User: The target is an ArsR family transcriptional regulator from Nocardioides aurantiacus, and the binder is a nanobody. Residues are numbered sequentially along each chain as shown.
Target sequence: MTVPEPTPAQTDLPAIDKVVHEPARMAILSVLDAVAEADFTFLETMLGLSKGNLSSHLTRLEVAGLITVKKSFRGRRQRTTVCITAQGRRARKEHWEQLERLHDLMRD
Starting nanobody: EVQLQASGGGLVQAGGSLRLSCAASRSLFSLIFMGWYRQAPGKQRELVASISIFGTTNYPDSVKGRFAISRDNAENTVYLQMNSLKPEDTAVYYCNTIAFSGGGFWGQGTQVTVSS

Folding the sequences together gives this model.
């Protein structure tokens, strides 16, 4: 599957299509779109990813501007809160629509 | 939009078993997450089992070892096998999903009643 050419607004970032092609990152964005925000533990539980794997995916998504990550404390424990950005919602929706079009072509 | 149909609840004696079913209106491959939640009167809804699209299952300590979630991709159905049931498992059980297409969806509840 080829990567679309980036728009001018995306030239300094990793190609968004490559970032969302990864099934785990697509799943992360879709969870965040459904719940608005989540902490790290919630995502770990929902997706069944290891802490290291999830952390790596969140970094890739944040660098691409698709999520924001906020670290804070709840009492004495560190809490990592993750929210999808408007760009993340658009990238997720566009990628899902591409997959749906591919699926429809394969059924014909 | 995903429609979920939960079934399989009923009355069972303590120590008994039930299997709940949740049929989805879409392929399970289009669903990131399938979860079973329960809510007893006066309590908050709690997750009791989940399975991700990657096959990873999760359970809270209160049901670990007694409940098992599984899926049948051909029938677009997720099951909750509940063994060694206790009166405190009495609740309305709901299935829930999050779809790649966007959004979260809930089934109607099914009552599970465990008598002493």
């Amino acid at each position: 599957m080829t990567v679309p050419e980036p728009t001018p607004a995306q030239t300094d970032l990793p190609a968004i299509d490559k970032v969302v092609h990864e099934p785990a990152r697509m799943a992360i964005l879709s969870v965040l779109d459904a719940v608005a925000e989540a902490d790290f533990t919630f995502l770990e539980t929902m997706l069944g990813l290891s802490k290291g794997n999830l952390s790596s995916h969140l970094t890739r998504l944040e660098v691409a501007g698709l999520i924001t990550v906020k670290k804070s404390f709840r009492g004495r424990r560190q809490r990592t809160t993750v929210c999808i950005t408007a760009q993340g919602r658009r990238a997720r929706k566009e990628h899902w629509e591409q997959l749906e079009r591919l699926h429809d072509l394969m059924r014909d | 939009e995903v429609q979920l149909q939960a079934s399989g609840g009923g009355l069972v004696q303590a120590g008994g078993s039930l299997r709940l079913s949740c049929a989805a209106s879409r392929s399970l491959f289009s669903l990131i997450f399938m979860g079973w939640y329960r809510q007893a009167p006066g309590k908050q809804r709690e997750l009791v089992a989940s399975i991700s699209i990657f096959g990873t299952t999760n359970y809270p300590d209160s049901v670990k070892g007694r409940f098992a979630i599984s899926r049948d991709n051909a029938e677009n159905t997720v099951y909750l096998q509940m063994n060694s049931l206790k009166p405190e498992d009495t609740a309305v059980y709901y299935c829930n999903t999050i779809a790649f297409s966007g959004g979260g969806f809930w089934g109607q509840g099914t009552q599970v009643t465990v008598s002493s």
Structures and outcomes alike are computed, not measured: they are a model's predictions of binding, ranked by how it scores the interface. The first candidate carries F33→Q, a CDR1 change from an aromatic ring to a polar amide. How does it compare with the starting design?

Advisor: It is inferior by the score, so the starting design remains the working design. There, the binder's F33 lies against the target's M46. With Q33 the model settles on no placement it trusts, so no new contacts can be read. A likely reason is that a polar amide is a poorer partner than an aromatic ring for a greasy methionine.

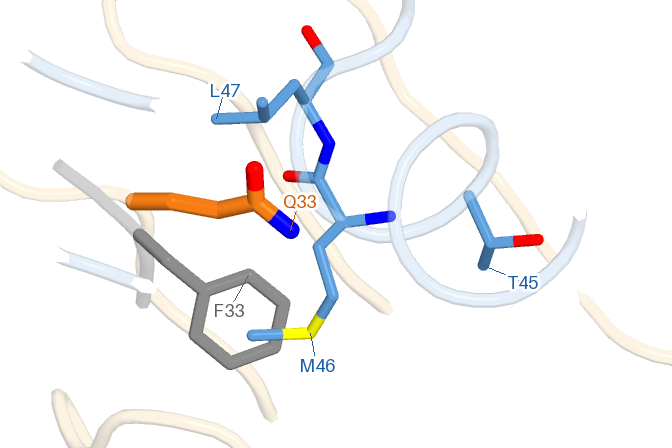
Close-up of F33→Q, laid onto the earlier design's pose, with the target's T45, M46 and L47 (old side chain gray, new one orange, target blue). Each close-up shows one of several predicted models, with close polar atoms joined by dashes; some don't hold up in repeat predictions, and the text doesn't count them.

User: What about F33→G, which removes the side chain at the same position altogether?

Advisor: This mutation is also predicted to impair binding, and the working design is unchanged. Glycine has nothing to lay against the target's M46, and again the model offers no reliable pose. The loss of hydrophobic surface probably matters here, as it may have with glutamine.

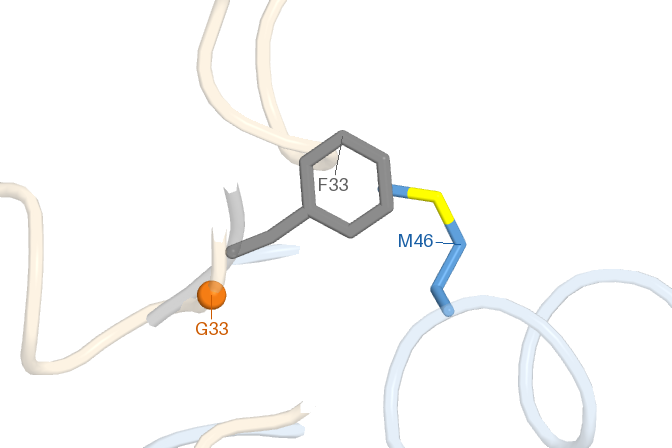
Close-up of F33→G, laid onto the earlier design's pose, with the target's M46.

User: Moving to CDR3, how does F100→P do, with a compact ring replacing an aromatic one?

Advisor: The candidate is inferior by the score and is not carried forward. In the working design, F100 of the binder touches the target's M26, A27 and W96, and its backbone hydrogen-bonds to the target's R92. The proline version has no confidently predicted position, so the fate of each contact is unknown. The missing aromatic surface is a plausible cause.

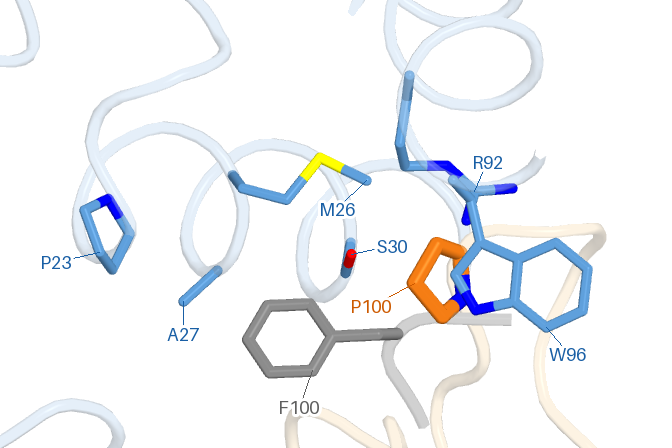
Close-up of F100→P with the target's P23, M26, A27, S30, R92 and W96.

User: Next is G104→N, also in CDR3, which gives a bare glycine position a polar side chain. Does it help?

Advisor: Yes, it is superior by the score, and N104 enters the working design. The contacts don't say why. Both G104 and N104 only graze the target's A34, and elsewhere the binder's F54 even loses its contact with A27. The gain is best taken as a prediction without a visible cause.

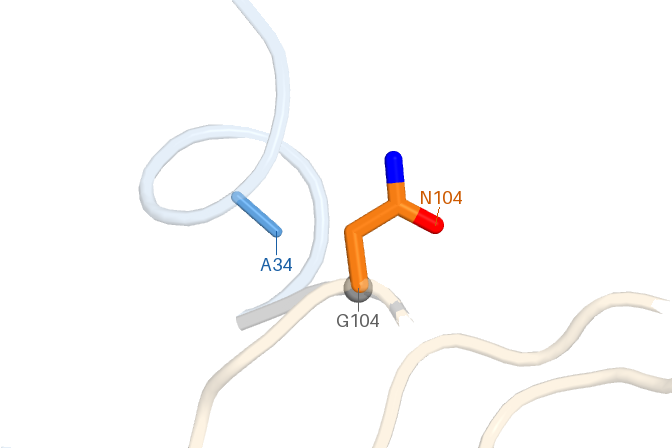
Close-up of G104→N with the target's A34.

User: Back in CDR1, what does I32→V do? It trims a hydrophobic side chain slightly.

Advisor: It is predicted to improve binding by a large margin, and V32 joins the working design. I32 touched the target's A27, S30 and V31; V32 keeps only A27. Around it, though, the binder's F54 gains P23 and A27, and the binder's own L47, a framework residue, now meets the target's M46. T56 gives up a side-chain hydrogen bond to the backbone of G48. The smaller valine may let its neighbours settle closer.

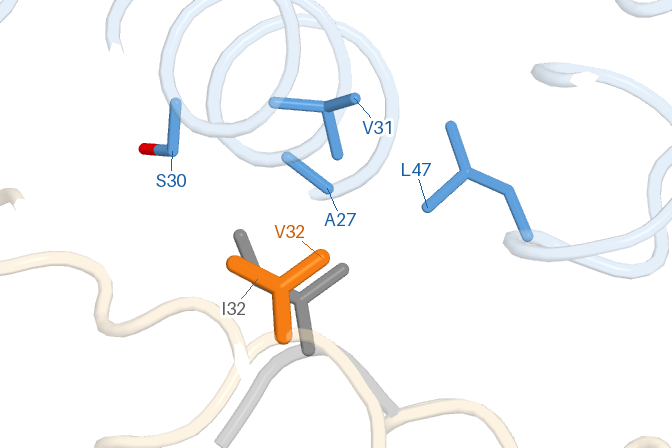
Close-up of I32→V with the target's A27, S30, V31 and L47.

User: Now CDR2: how does S52→H fare, with a small hydroxyl side chain becoming a larger ring?

Advisor: It is far inferior by the score, and S52 stays. Oddly, H52 keeps both of serine's interactions: a side-chain hydrogen bond to the backbone of the target's L47, and contact with that residue. The losses are nearby, where the binder's L47 and S50 both leave M46 and F54 leaves A27, while I98 gains S30. Histidine's extra bulk may be disturbing those neighbours.

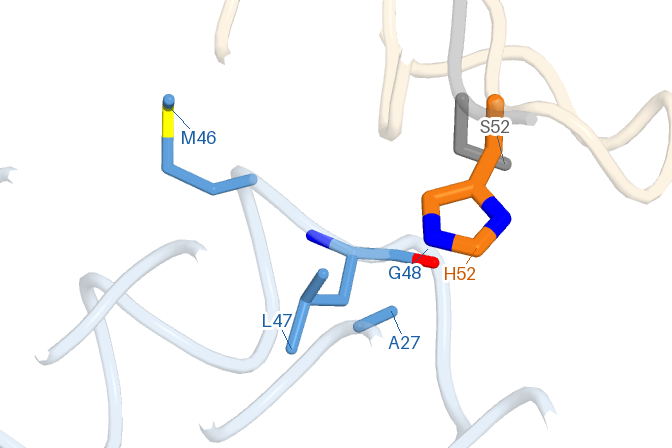
Close-up of S52→H with the target's A27, M46, L47 and G48.

User: And S52→L, which is greasy rather than polar?

Advisor: Binding is again predicted to be strongly impaired, so the working design keeps serine. L52 still touches the target's L47 but cannot make the side-chain hydrogen bond. The binder's L47 and S50 lose M46, and F54 loses A24; the binder's L47 picks up T45 instead. Size looks like a problem here too, now alongside a lost hydrogen bond.

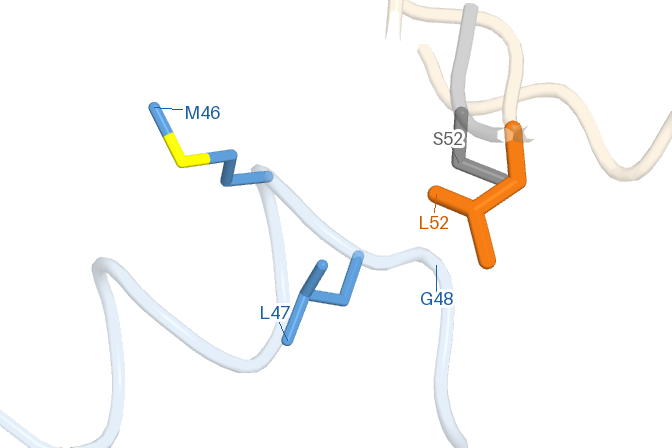
Close-up of S52→L with the target's M46, L47 and G48.

User: F100→N puts a polar amide where the CDR3 aromatic sits. What happens?

Advisor: The candidate is far inferior by the score, and F100 is retained. N100 still reaches the target's M26 and W96, keeps the backbone hydrogen bond to R92 and adds a hydrogen bond to S30. It loses A27, and the binder's L47 and S50 come away from M46. The added polar interaction apparently doesn't make up for the aromatic surface that is gone.

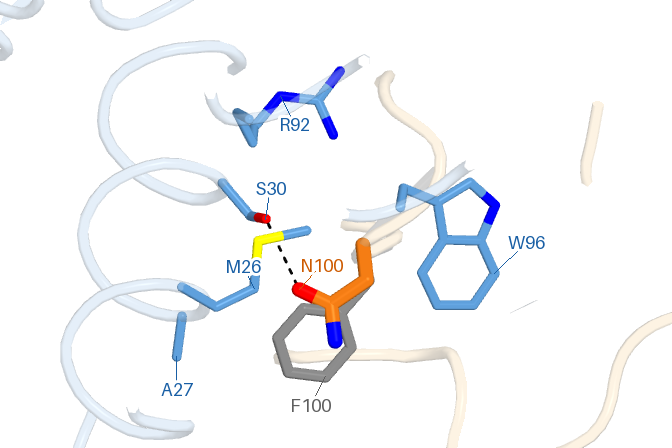
Close-up of F100→N with the target's M26, A27, S30, R92 and W96.

User: How about S50→V in CDR2, a small polar residue exchanged for a branched hydrophobic one?

Advisor: This one is superior by the score, and V50 is carried forward. S50 touched only the target's M46, whereas V50 reaches both T45 and M46. T56 also gains a side-chain hydrogen bond to the backbone of the target's L47. Valine's larger hydrophobic surface probably suits the methionine better than serine's hydroxyl.

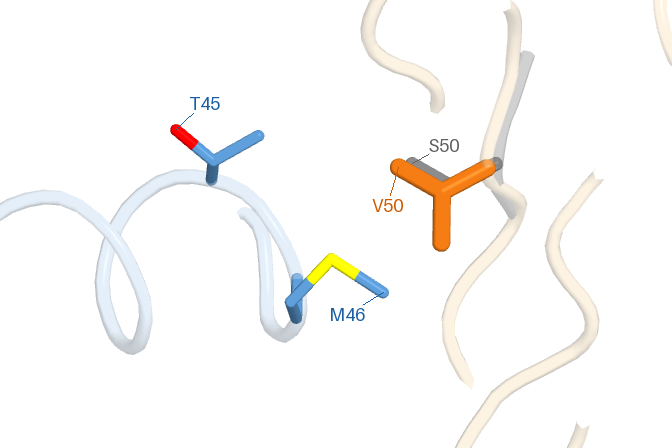
Close-up of S50→V with the target's T45 and M46.

User: With V50 in place, what does S52→D do? It adds a negative charge on a fairly small side chain.

Advisor: It is predicted to impair binding, and the working design doesn't change. The hydrogen bond to the backbone of the target's L47 disappears, and D52 only skims that residue. V50 loses T45, and F54 loses A24 and A27. A charged group beside leucine is probably a poor exchange for serine.

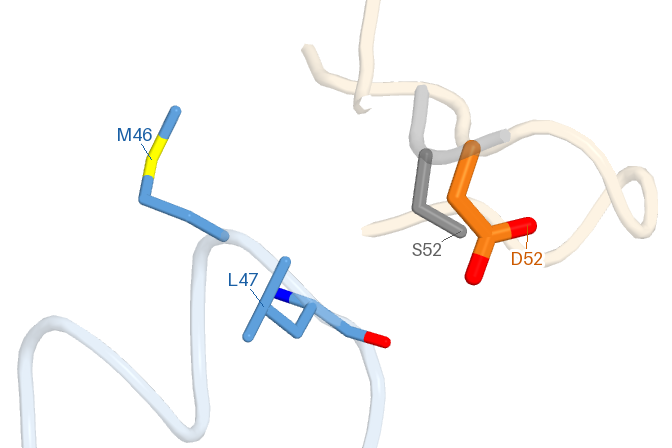
Close-up of S52→D with the target's M46 and L47.

User: Does S52→F, a large aromatic, do any better at that position?

Advisor: No, it is far inferior by the score, and S52 remains. F52 touches the target's L47 and newly A27, but has no hydrogen bond. Meanwhile V50 loses T45, and F54 loses both A24 and A27. The bulky ring may be taking space that F54 had been using.

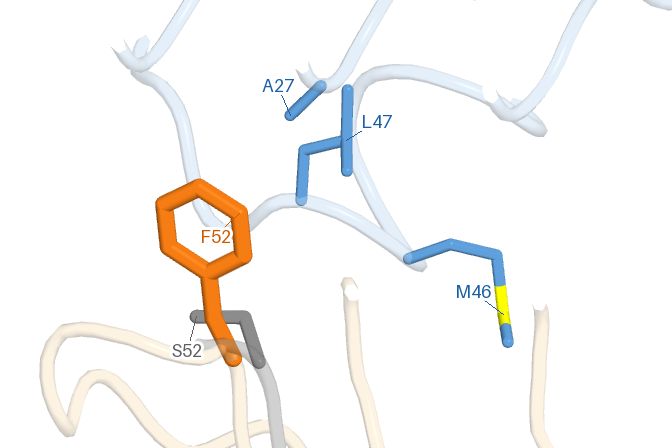
Close-up of S52→F with the target's A27, M46 and L47.

User: In CDR3, what is the effect of S101→I, from small and polar to branched and greasy?

Advisor: Binding is predicted to be much impaired, so the mutation is dropped. S101 sits against the target's W96 in the working design. For I101 the model gives no dependable pose, so the contacts can't explain the size of the drop. A greasy side chain may simply be unwelcome here.

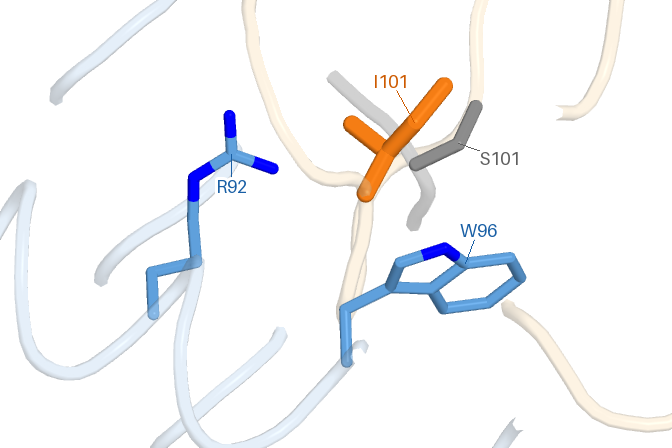
Close-up of S101→I with the target's R92 and W96.

User: Then N58→Y in CDR2, an amide replaced by a large aromatic with a hydroxyl?

Advisor: The two are about level by the score, and the working design keeps N58. Asparagine's side chain hydrogen-bonds to the backbone of the target's T45 and touches that residue. Y58 keeps the touch but not the bond, and V50 loses T45 as well. Tyrosine's broader surface may offset those losses.

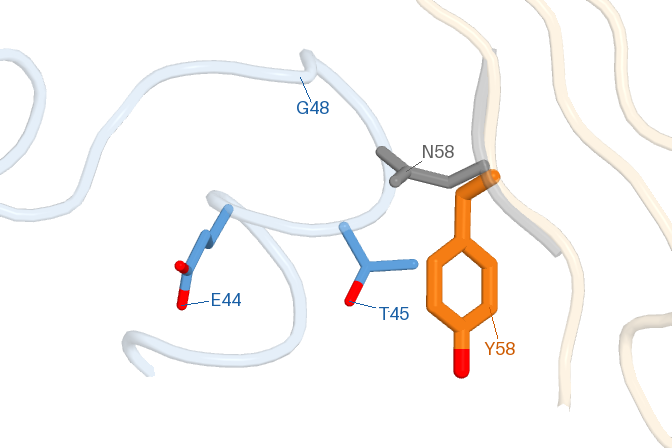
Close-up of N58→Y with the target's E44, T45 and G48.

User: What about S101→E, which puts a negative charge at the CDR3 position where isoleucine was tried?

Advisor: It is predicted to be neutral, and S101 stays. E101 keeps the contact with the target's W96, although it lies near the target's E100, which has the same charge. That repulsion may cancel any benefit from the longer side chain.

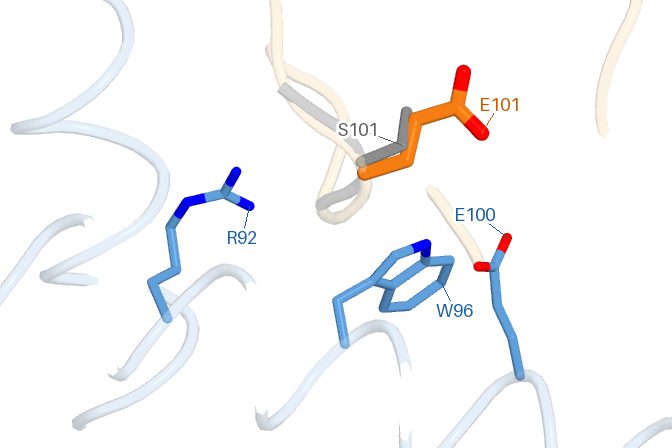
Close-up of S101→E with the target's R92, W96 and E100.

User: Does T56→V matter? It swaps a CDR2 hydroxyl for a methyl group at nearly the same size.

Advisor: Hardly: the score barely separates the two, and T56 is kept. V56 loses the side-chain hydrogen bond to the backbone of the target's L47 but still touches G48. That bond seems to contribute little to the prediction.

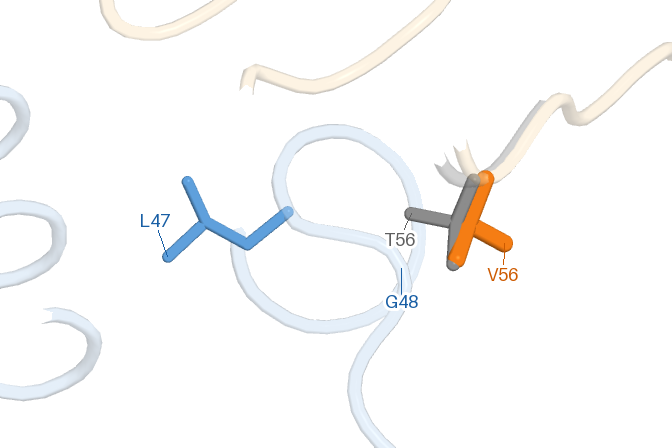
Close-up of T56→V with the target's L47 and G48.

User: N104→M revisits the CDR3 position now held by asparagine. How does a long hydrophobic side chain compare?

Advisor: It is on a par by the score, so N104 remains in the working design. Both side chains only brush the target's A34 and V35. With so little contact either way, a small effect is unsurprising.

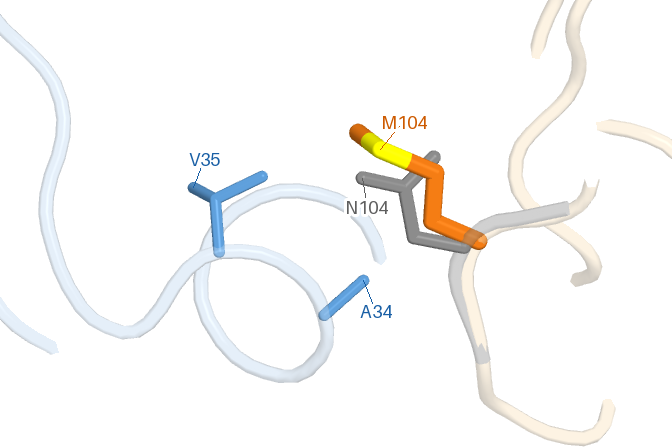
Close-up of N104→M with the target's A34 and V35.

User: G102→I gives another CDR3 glycine a sizeable greasy side chain. Better or worse?

Advisor: Worse: the candidate is inferior by the score, and G102 stays. Glycine merely grazes the target's R92, while I102 lies against both D33 and R92, and F100 gains S30. In return, S101 loses W96. The new contacts set a hydrophobic side chain against charged residues, which is probably a weak match.

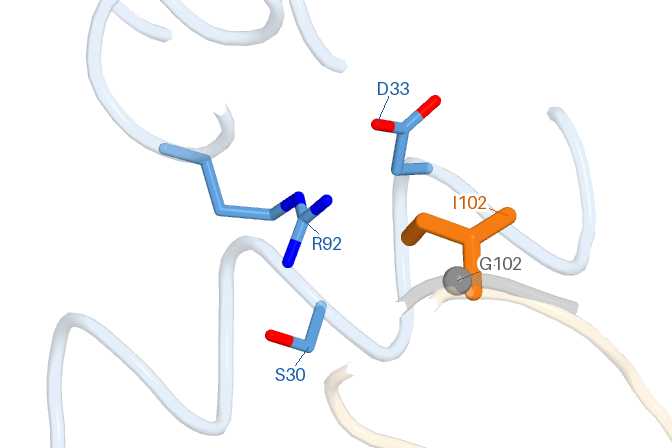
Close-up of G102→I with the target's S30, D33 and R92.

User: And T56→D, which brings a negative charge to that CDR2 position?

Advisor: It makes no real difference by the score, and the working design keeps T56. As with valine, the hydrogen bond to the backbone of the target's L47 goes and the contact with G48 stays. The position appears tolerant of both greasy and charged replacements.

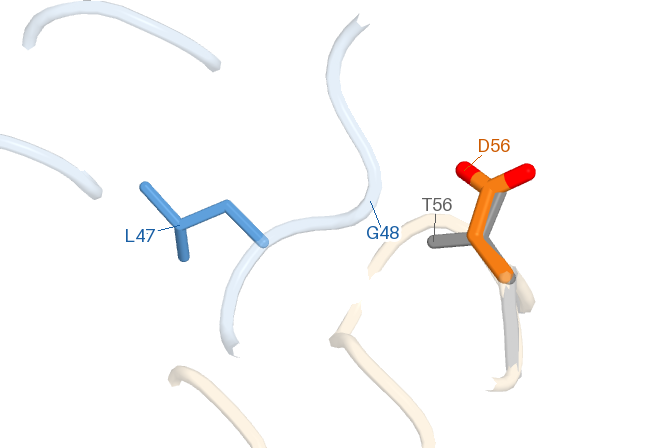
Close-up of T56→D with the target's L47 and G48.

User: Which design is best overall, then?

Advisor: It is the working design with G104→N, I32→V and S50→V together, far superior to the starting design by the score.
Final nanobody: EVQLQASGGGLVQAGGSLRLSCAASRSLFSLVFMGWYRQAPGKQRELVAVISIFGTTNYPDSVKGRFAISRDNAENTVYLQMNSLKPEDTAVYYCNTIAFSGGNFWGQGTQVTVSS

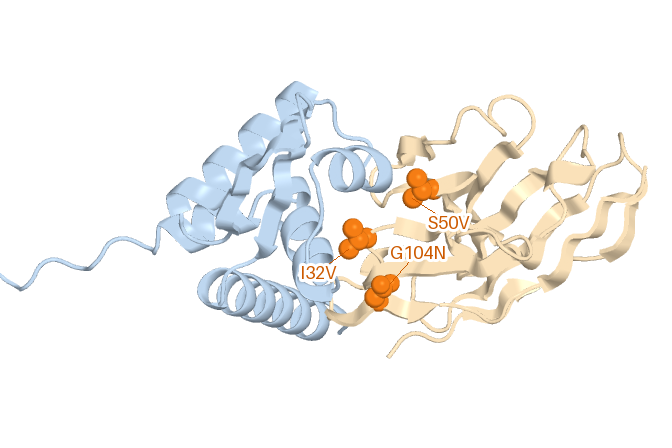
The whole final complex, with the target pale blue, the binder pale orange and the side chains changed from the start shown as orange spheres.

User: What does this target want from a binder?

Advisor: The predictions favor aromatic side chains at two binder positions: F100, against the target's M26, A27 and W96, and F33, against M46. Every replacement tried at either one scores worse, and at F100 even a variant that keeps the backbone hydrogen bond to R92 falls far behind.

Around them, modest hydrophobics do well. V50 beats serine beside T45 and M46, and V32 beats the larger isoleucine near A27. F54 and I98 also lie on hydrophobic parts of the target, but neither was varied, so their importance is only inferred.

Position 52 wants to stay a serine: histidine, leucine, aspartate and phenylalanine all score worse, and histidine does so with its hydrogen bond intact. Both the small size and the polar group may matter.

Other positions are more forgiving. T56 and N58 can lose their side-chain hydrogen bonds with little predicted cost. S101 accepts glutamate but not isoleucine, and at 104 asparagine beats glycine for reasons the contacts don't show, with methionine its equal.

The things to avoid are bulk at 52, the loss of either aromatic, and isoleucine at 101 or 102.